# Minibinder substitutions against a Streptomyces DUF7878 protein

The binder covered a patch of helices and loops on the DUF7878 domain-containing protein from Streptomyces, where exposed hydrophobic side chains lay among charged, mostly acidic ones. All structures and binding effects described here were computed, and none was measured in a laboratory.

Target sequence: MRWNYMNFSVADLRGDTLADYLVNVEADFEIVEAGNEVYAEPAFPVAELARELSRWISVSEREPTDFCFASLSFEDPGAVRILRGAEGWLVGSALTPGELSSPQQWQELTEGIIEFIGHVRRDLEQVGIDTAFVLGDG

Starting binder: RRRRRRRRRSRFREFFKFVLSLFAGEGEDRYSEEELELIEEYRPIFQPSLNNPNATQEELREALLELYDVLGDIFEKYLEKQEQ

The 84-residue binder met the target through an arginine-rich N-terminal loop, three helices and their connecting loops. Each mutant was compared with the baseline, the best design up to that point. Substitutions always refer to the binder.

## The helical contact face

The first mutant combined Phe16Arg and Ala55Glu. In helix 1, Phe16 had rested on target Val23 and Leu72, while loop residue Ala55 grazed target Arg51. The modelled interaction became much weaker. Arg16 kept Leu72 but lost Val23, and Glu55 found no lasting partner. A charge probably suited this hydrophobic spot poorly, though the two substitutions were not separated.

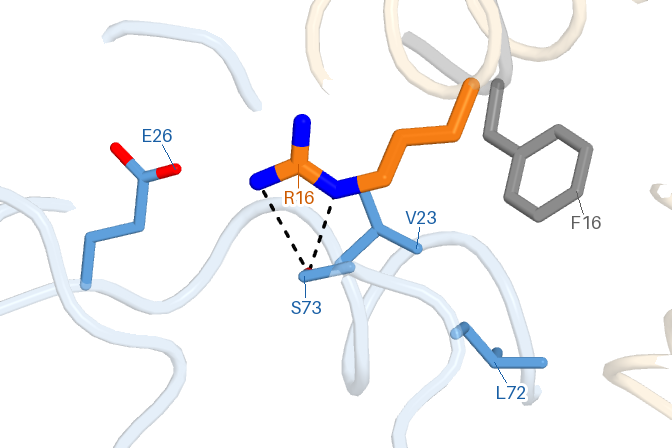
Phe16Arg near target Val23 and Leu72, with the old side chain gray, the new one orange and target residues blue. Dashes in these pictures mark polar contacts in a single prediction; only those that persist from model to model count as bonds in the text.

Leu50Glu came with Gln57His. Leu50 in helix 2 had covered target Thr17 and Ala19 and made backbone hydrogen bonds with Leu18 and Ala19. Gln57 in helix 3 had lain against target Glu48, Glu52 and Ala70, hydrogen-bonding to Glu48. The modelled interaction was essentially unchanged. The binder shifted and Glu50 lost contact, while His57 kept the Glu48 bond and added one to the Ala70 backbone, perhaps in compensation.

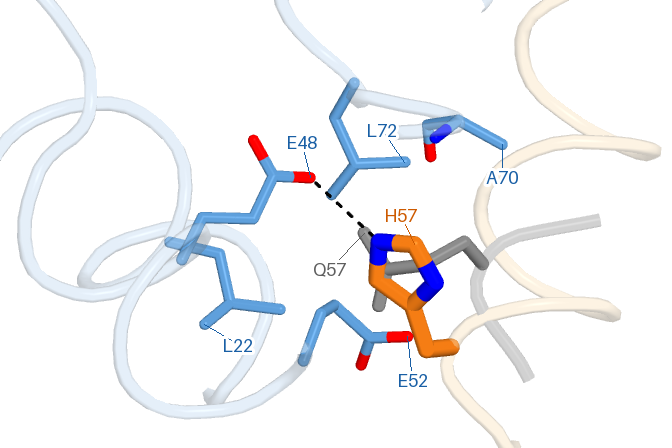
Gln57His beside target Glu48, Glu52 and Ala70.

Next came Lys17Asp, Pro53Ala and Gln57Lys. Lys17 had formed salt bridges with target Asp12 and Glu26 and a hydrogen bond with Asn24. Pro53 had touched target Phe133 and bonded through its backbone to Arg51, and Gln57 had bonded to target Glu48. The modelled interaction weakened sharply, and the binder could not be placed reliably. Repulsion between Asp17 and the target's acids was one plausible cause.

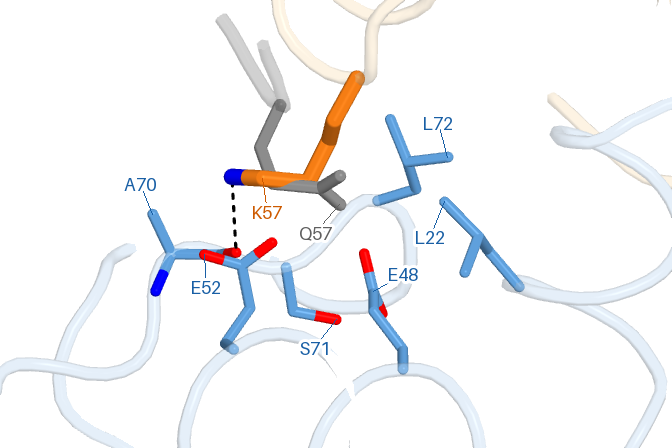
Gln57Lys with target Glu48, Glu52, Ala70 and Leu72.

Asn51Leu and Leu64Met altered helices 2 and 3. Asn51 had touched target Thr17 and bonded to the Leu18 backbone, and Leu64 had leaned on target Leu72. This pair gave a far weaker modelled interaction. Leu51 kept only Thr17, Met64 disengaged, and the binder's Leu50 lost target Ala19. Thinner packing around target Leu72 may have contributed.

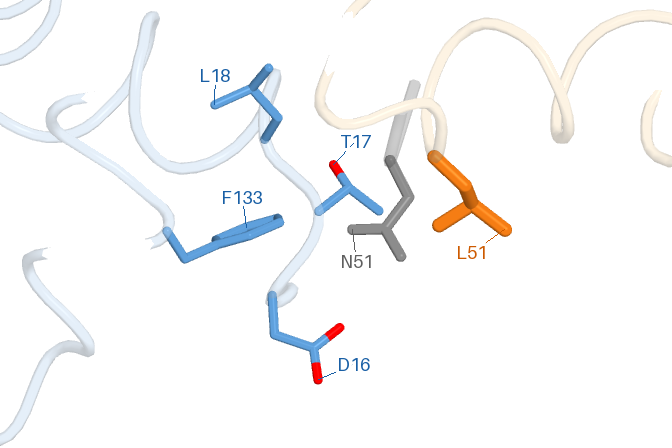
Asn51Leu near target Thr17, Leu18 and Phe133.

## Helix 1 and its flanking loops

Arg6Lys and Glu26Arg both lay in loops. Arg6 had skimmed target Glu41, and the binder's Glu26 had formed a salt bridge with target Arg14. The modelled interaction held steady. Neither new residue kept a contact, suggesting that this peripheral salt bridge contributed little.

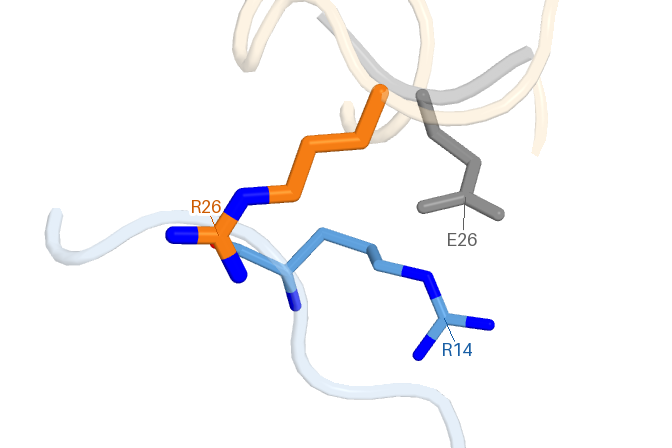
Glu26Arg beside target Arg14.

Arg13Lys, Leu50Trp and Arg61Leu spanned the three helices. Arg13 had paired with target Glu26 and touched Ser73, Leu50 had covered target Thr17 and Ala19, and Arg61 had bonded to the backbone of target Phe74 and Glu75. The modelled interaction got weaker. Lys13 kept the salt bridge, but Trp50 lost Thr17, and Leu61 traded its hydrogen bonds for contact with Leu72. The tryptophan's bulk or the missing donor at 61 could have been responsible.

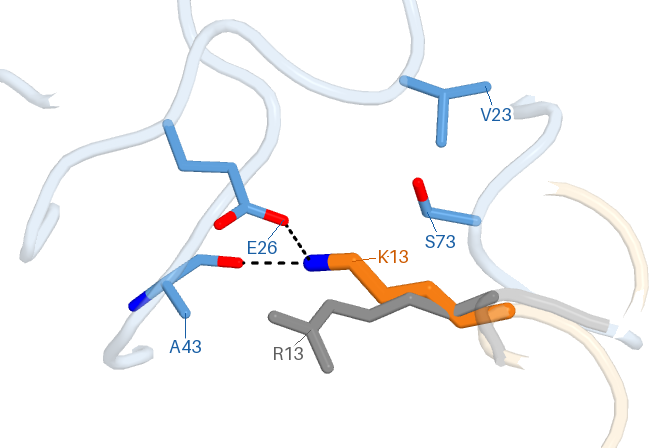
Arg13Lys near target Glu26, Ala43 and Ser73.

Phe12Gln and Phe23Leu were both in helix 1, where Phe12 had lain against target Glu75 and Phe23 had no regular partner. The modelled interaction grew stronger, and this mutant became the baseline. Gln12 stayed against Glu75 and bonded to the backbone of target Leu72 and Phe74. A polar side chain probably suited this acidic loop better than a ring, although Leu23, still out of contact, may have helped indirectly.

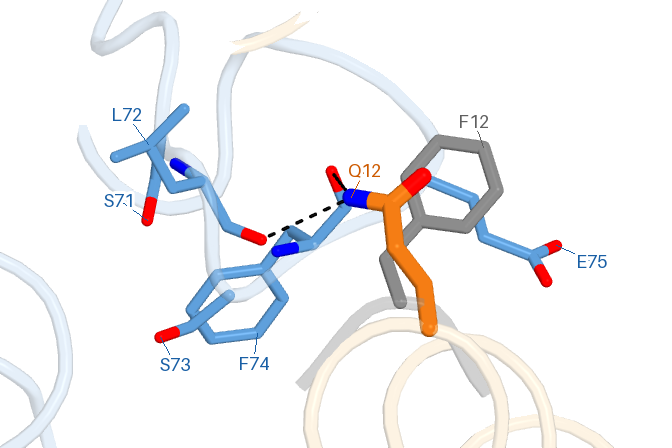
Phe12Gln beside target Leu72, Phe74 and Glu75.

Arg5Glu and Asn54Leu replaced one loop residue with no stable contact and another that brushed target Arg55. They left the modelled interaction much as it was. Neither new side chain engaged the target, which likely explained the tolerance.

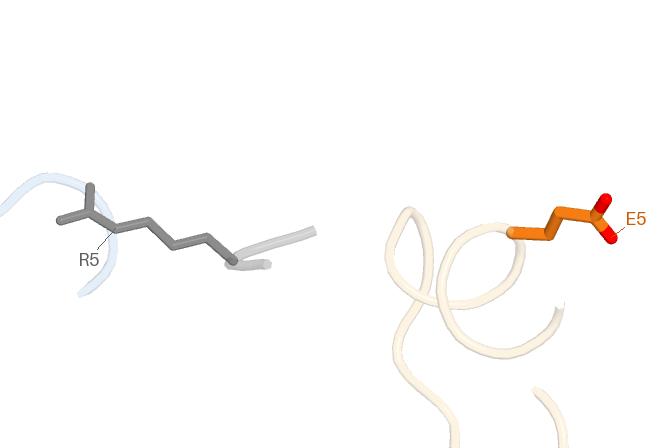
Arg5Glu, with the old binder overlaid on the new pose and no target residue close enough to draw.

Arg9Val was paired with Leu20Asp. Arg9 had formed a salt bridge with target Glu41, touched Phe74 and bonded to the backbone of Pro42 and Ala43. Leu20 had sat on target Ala19, Asp20 and Val23. A much weaker modelled interaction followed, with no dependable placement of the binder. Removing the arginine and putting an acid against target Asp20 were both plausible causes.

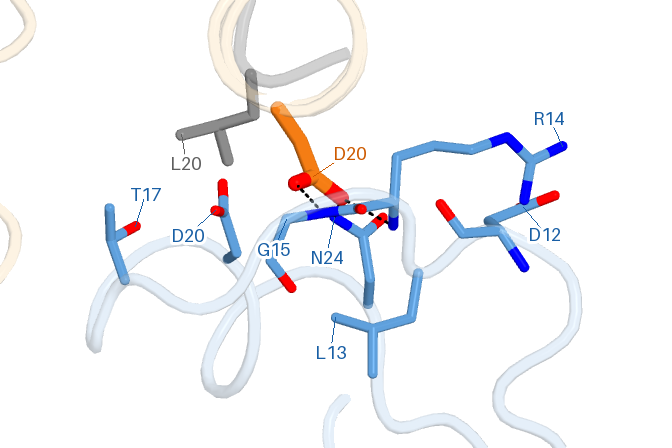
Leu20Asp near target Thr17, Asp20 and Asn24.

## Contacts around target Thr17 and the Leu72 loop

In the Gln12Arg and Gln47Leu mutant, the old residues had respectively bonded to the target's Leu72 loop and touched target Thr17. The modelled interaction showed no clear change. Arg12 kept Glu75 without the backbone bonds, and Leu47 only grazed Thr17. Polarity at 12 may therefore have mattered more than those particular bonds.

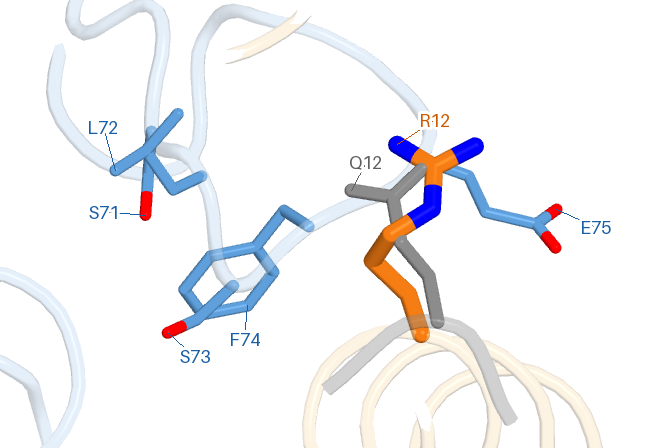
Gln12Arg beside target Leu72, Phe74 and Glu75.

Gln47Phe accompanied Arg61Lys. Gln47 had touched target Thr17, and in this baseline Arg61 bonded to the backbone of target Ser71 and Phe74. Again the modelled interaction stayed level. Phe47 kept Thr17, while Lys61 touched target Leu72 and bonded to the Glu75 backbone, apparently serving as an adequate donor.

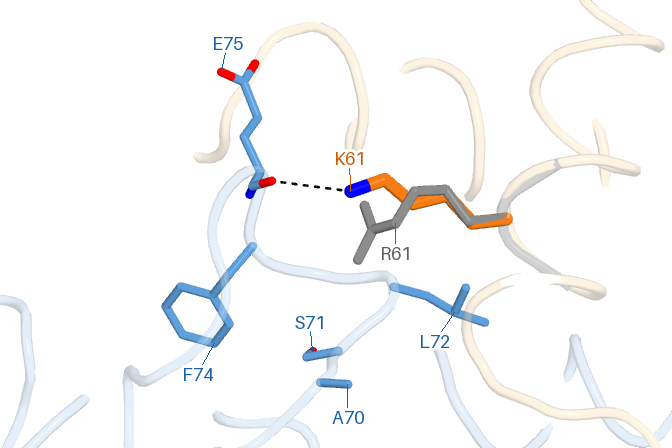
Arg61Lys near target Ser71, Leu72, Phe74 and Glu75.

Gln47Arg and Asn51Leu replaced neighbours of target Thr17, with Asn51 also bonded to the Leu18 backbone. The modelled interaction was about the same. Arg47 formed a salt bridge with target Asp16, and Leu51 kept only Thr17. This cast suspicion on Leu64Met in the earlier Asn51Leu mutant, although the baseline differed and the new salt bridge could have masked a cost.

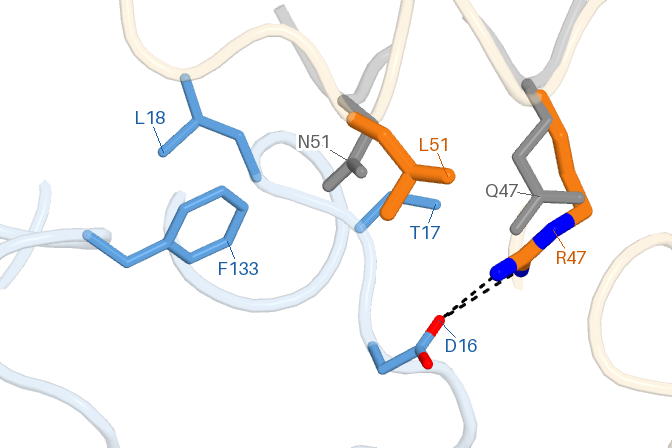
Asn51Leu and Gln47Arg near target Asp16, Thr17 and Leu18.

Arg5Ser and Leu50Ile changed an unengaged loop residue and the leucine over target Thr17 and Ala19. No real difference in the modelled interaction resulted. Ser5 brushed target Pro42, and Ile50 reproduced the leucine's contacts and backbone bonds, consistent with their similar size.

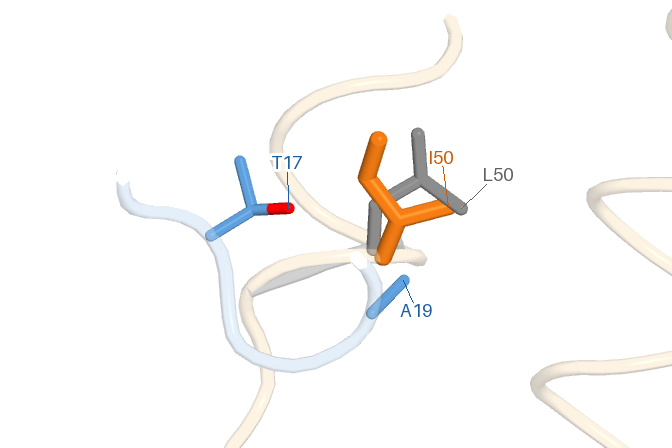
Leu50Ile against target Thr17 and Ala19.

Leu50Ile was also combined with Arg8Gln and Leu60Met. Arg8 had skimmed target Glu75, and Leu60 in helix 3 had rested on target Leu72. The modelled interaction weakened. Met60 reached target Leu18, Ala19 and Leu22 as well as Leu72, but Ile50 lost its packing against Ala19 and the binder's Pro53 left target Phe133. Gln8 made only glancing contacts. With Ile50 tolerated before, crowding by methionine or the lost charge at 8 seemed likelier causes.

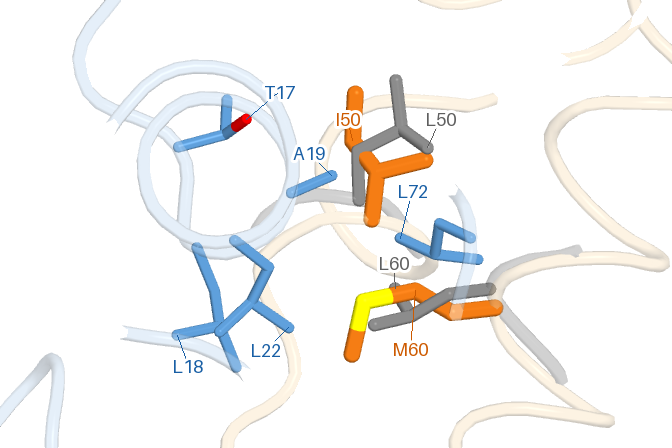
Leu60Met and Leu50Ile near target Thr17, Leu18, Ala19, Leu22 and Leu72.

## The acidic patches and the N-terminal loop

Arg9Gly and Leu20Asn replaced the arginine at target Glu41 and the leucine over target Ala19, Asp20 and Val23. The modelled interaction was far weaker. Gly9 made no lasting contact, and Asn20 bonded to the Ala19 backbone but lost Val23. No acid was introduced this time, so repulsion could not explain both mutants at these positions. Loss of the arginine, the hydrophobic leucine or both probably mattered.

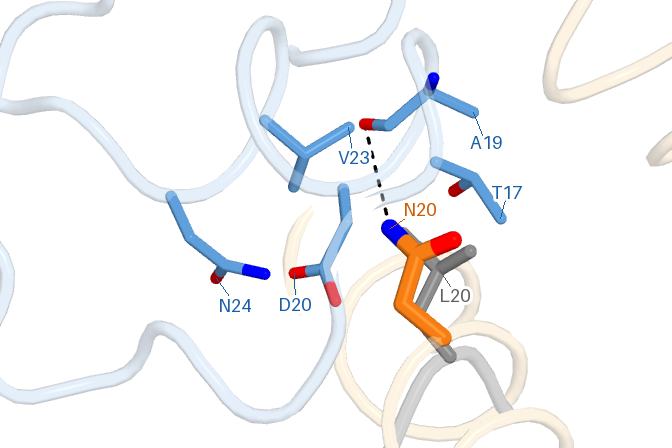
Leu20Asn beside target Ala19, Asp20 and Val23.

Arg13Glu came with Asn54Asp. Arg13 had paired with target Glu26 and touched Ser73, and Asn54 had brushed target Arg55. The modelled interaction strengthened, making this the new baseline. Glu13 sat near the like-charged target Glu26 but hydrogen-bonded to Ser73, while the binder's Arg9 left Glu41 to take over the Glu26 salt bridge. Asp54 lay loosely by target Arg51 and Arg55. The rearrangement or the acid's proximity to those arginines may have helped.

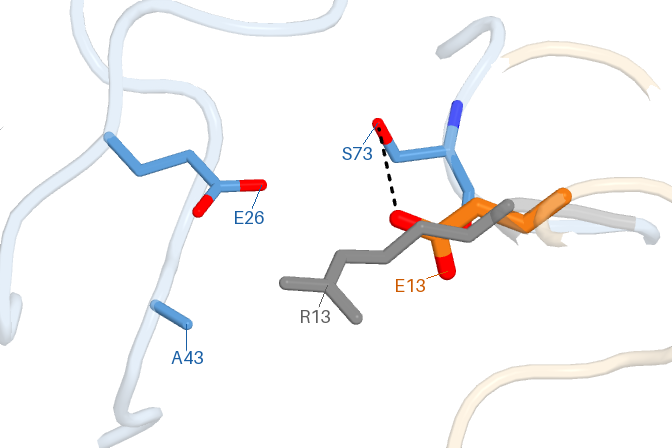
Arg13Glu near target Glu26, Ala43 and Ser73.

Gln47His, Ser49Thr and Gln57Ile were made together. Gln47 had touched target Thr17, Ser49 had no regular partner, and Gln57 had bonded to target Glu48 while touching Glu52 and Ala70. The modelled interaction got stronger, and the mutant became the baseline. Ile57 gave up the hydrogen bond but extended its packing to target Ser71 and Leu72. Since His47 only grazed Thr17 and Thr49 stayed clear, that packing was the likeliest explanation, though it was not isolated.

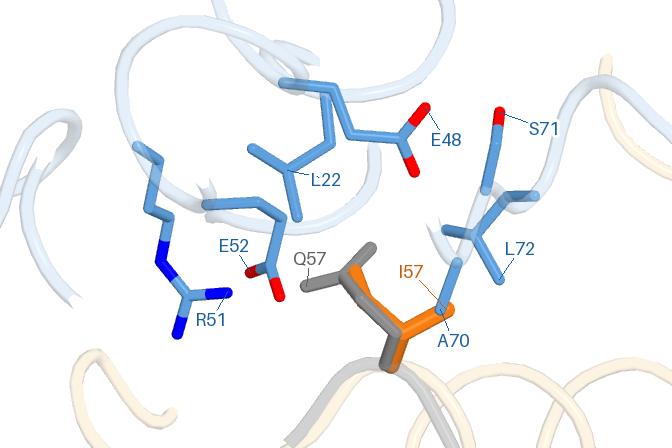
Gln57Ile among target Glu48, Glu52, Ala70, Ser71 and Leu72.

Another mutant carried Arg7Ser and His47Asp. In this baseline Arg7 lay against target Glu41, Pro42 and Phe74 and bonded to the Ala43 backbone, while His47 grazed target Thr17. The modelled interaction became much weaker. Both new residues lost contact, although the binder's Arg8 picked up a salt bridge with Glu41. Losing the Arg7 anchor was a likely cause, but Asp47 may also have been repelled by target Asp16.

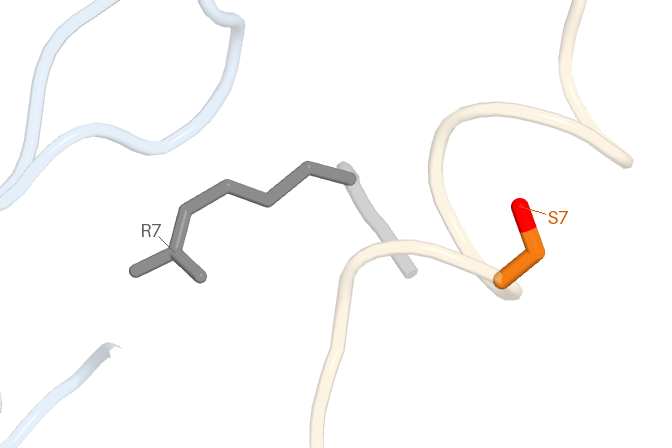
Arg7Ser, with the old binder overlaid on the new pose and no target residue close enough to draw.

## The whole interface

The best design was the Gln47His, Ser49Thr and Gln57Ile mutant, which also carried Phe12Gln, Phe23Leu, Arg13Glu and Asn54Asp. Its modelled interaction was far stronger than that of the starting binder, and its interface was predicted with confidence.

Final binder: RRRRRRRRRSRQEEFFKFVLSLLAGEGEDRYSEEELELIEEYRPIFHPTLNNPDATIEELREALLELYDVLGDIFEKYLEKQEQ

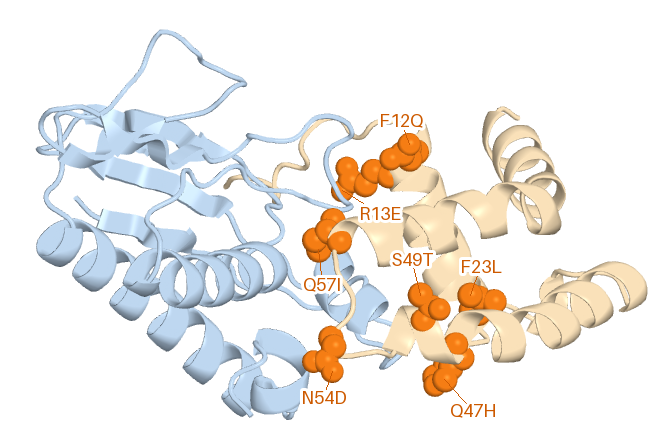
The final complex, with the target pale blue, the binder pale orange and side chains that differ from the start shown as orange spheres.

The predictions favored hydrophobic binder residues over target Ala19, Val23 and Leu72: Phe16, Leu20, Ile57, Leu60 and Leu64. Around them, they favored Lys17 between target Asp12 and Glu26, arginines at 7 and 9 facing target Glu41 and Glu26, a polar residue at 12 beside target Glu75, and a hydrogen-bond donor at 61. Glu13 suited target Ser73 with Arg9 nearby, and leucine or isoleucine at 50 preserved the backbone pairing with target Leu18 and Ala19. Binder positions 5, 6, 26 and 54 were permissive, as was 47 for the non-acidic residues tried.

Mutants with weaker predicted binding carried charged or polar residues at 16 or 20, acids at 17 or 47, small residues at 7 or 9, tryptophan at 50, leucine at 61, or methionine at 60 or 64. The predictions favored avoiding these, with the caution that each was tested alongside other substitutions.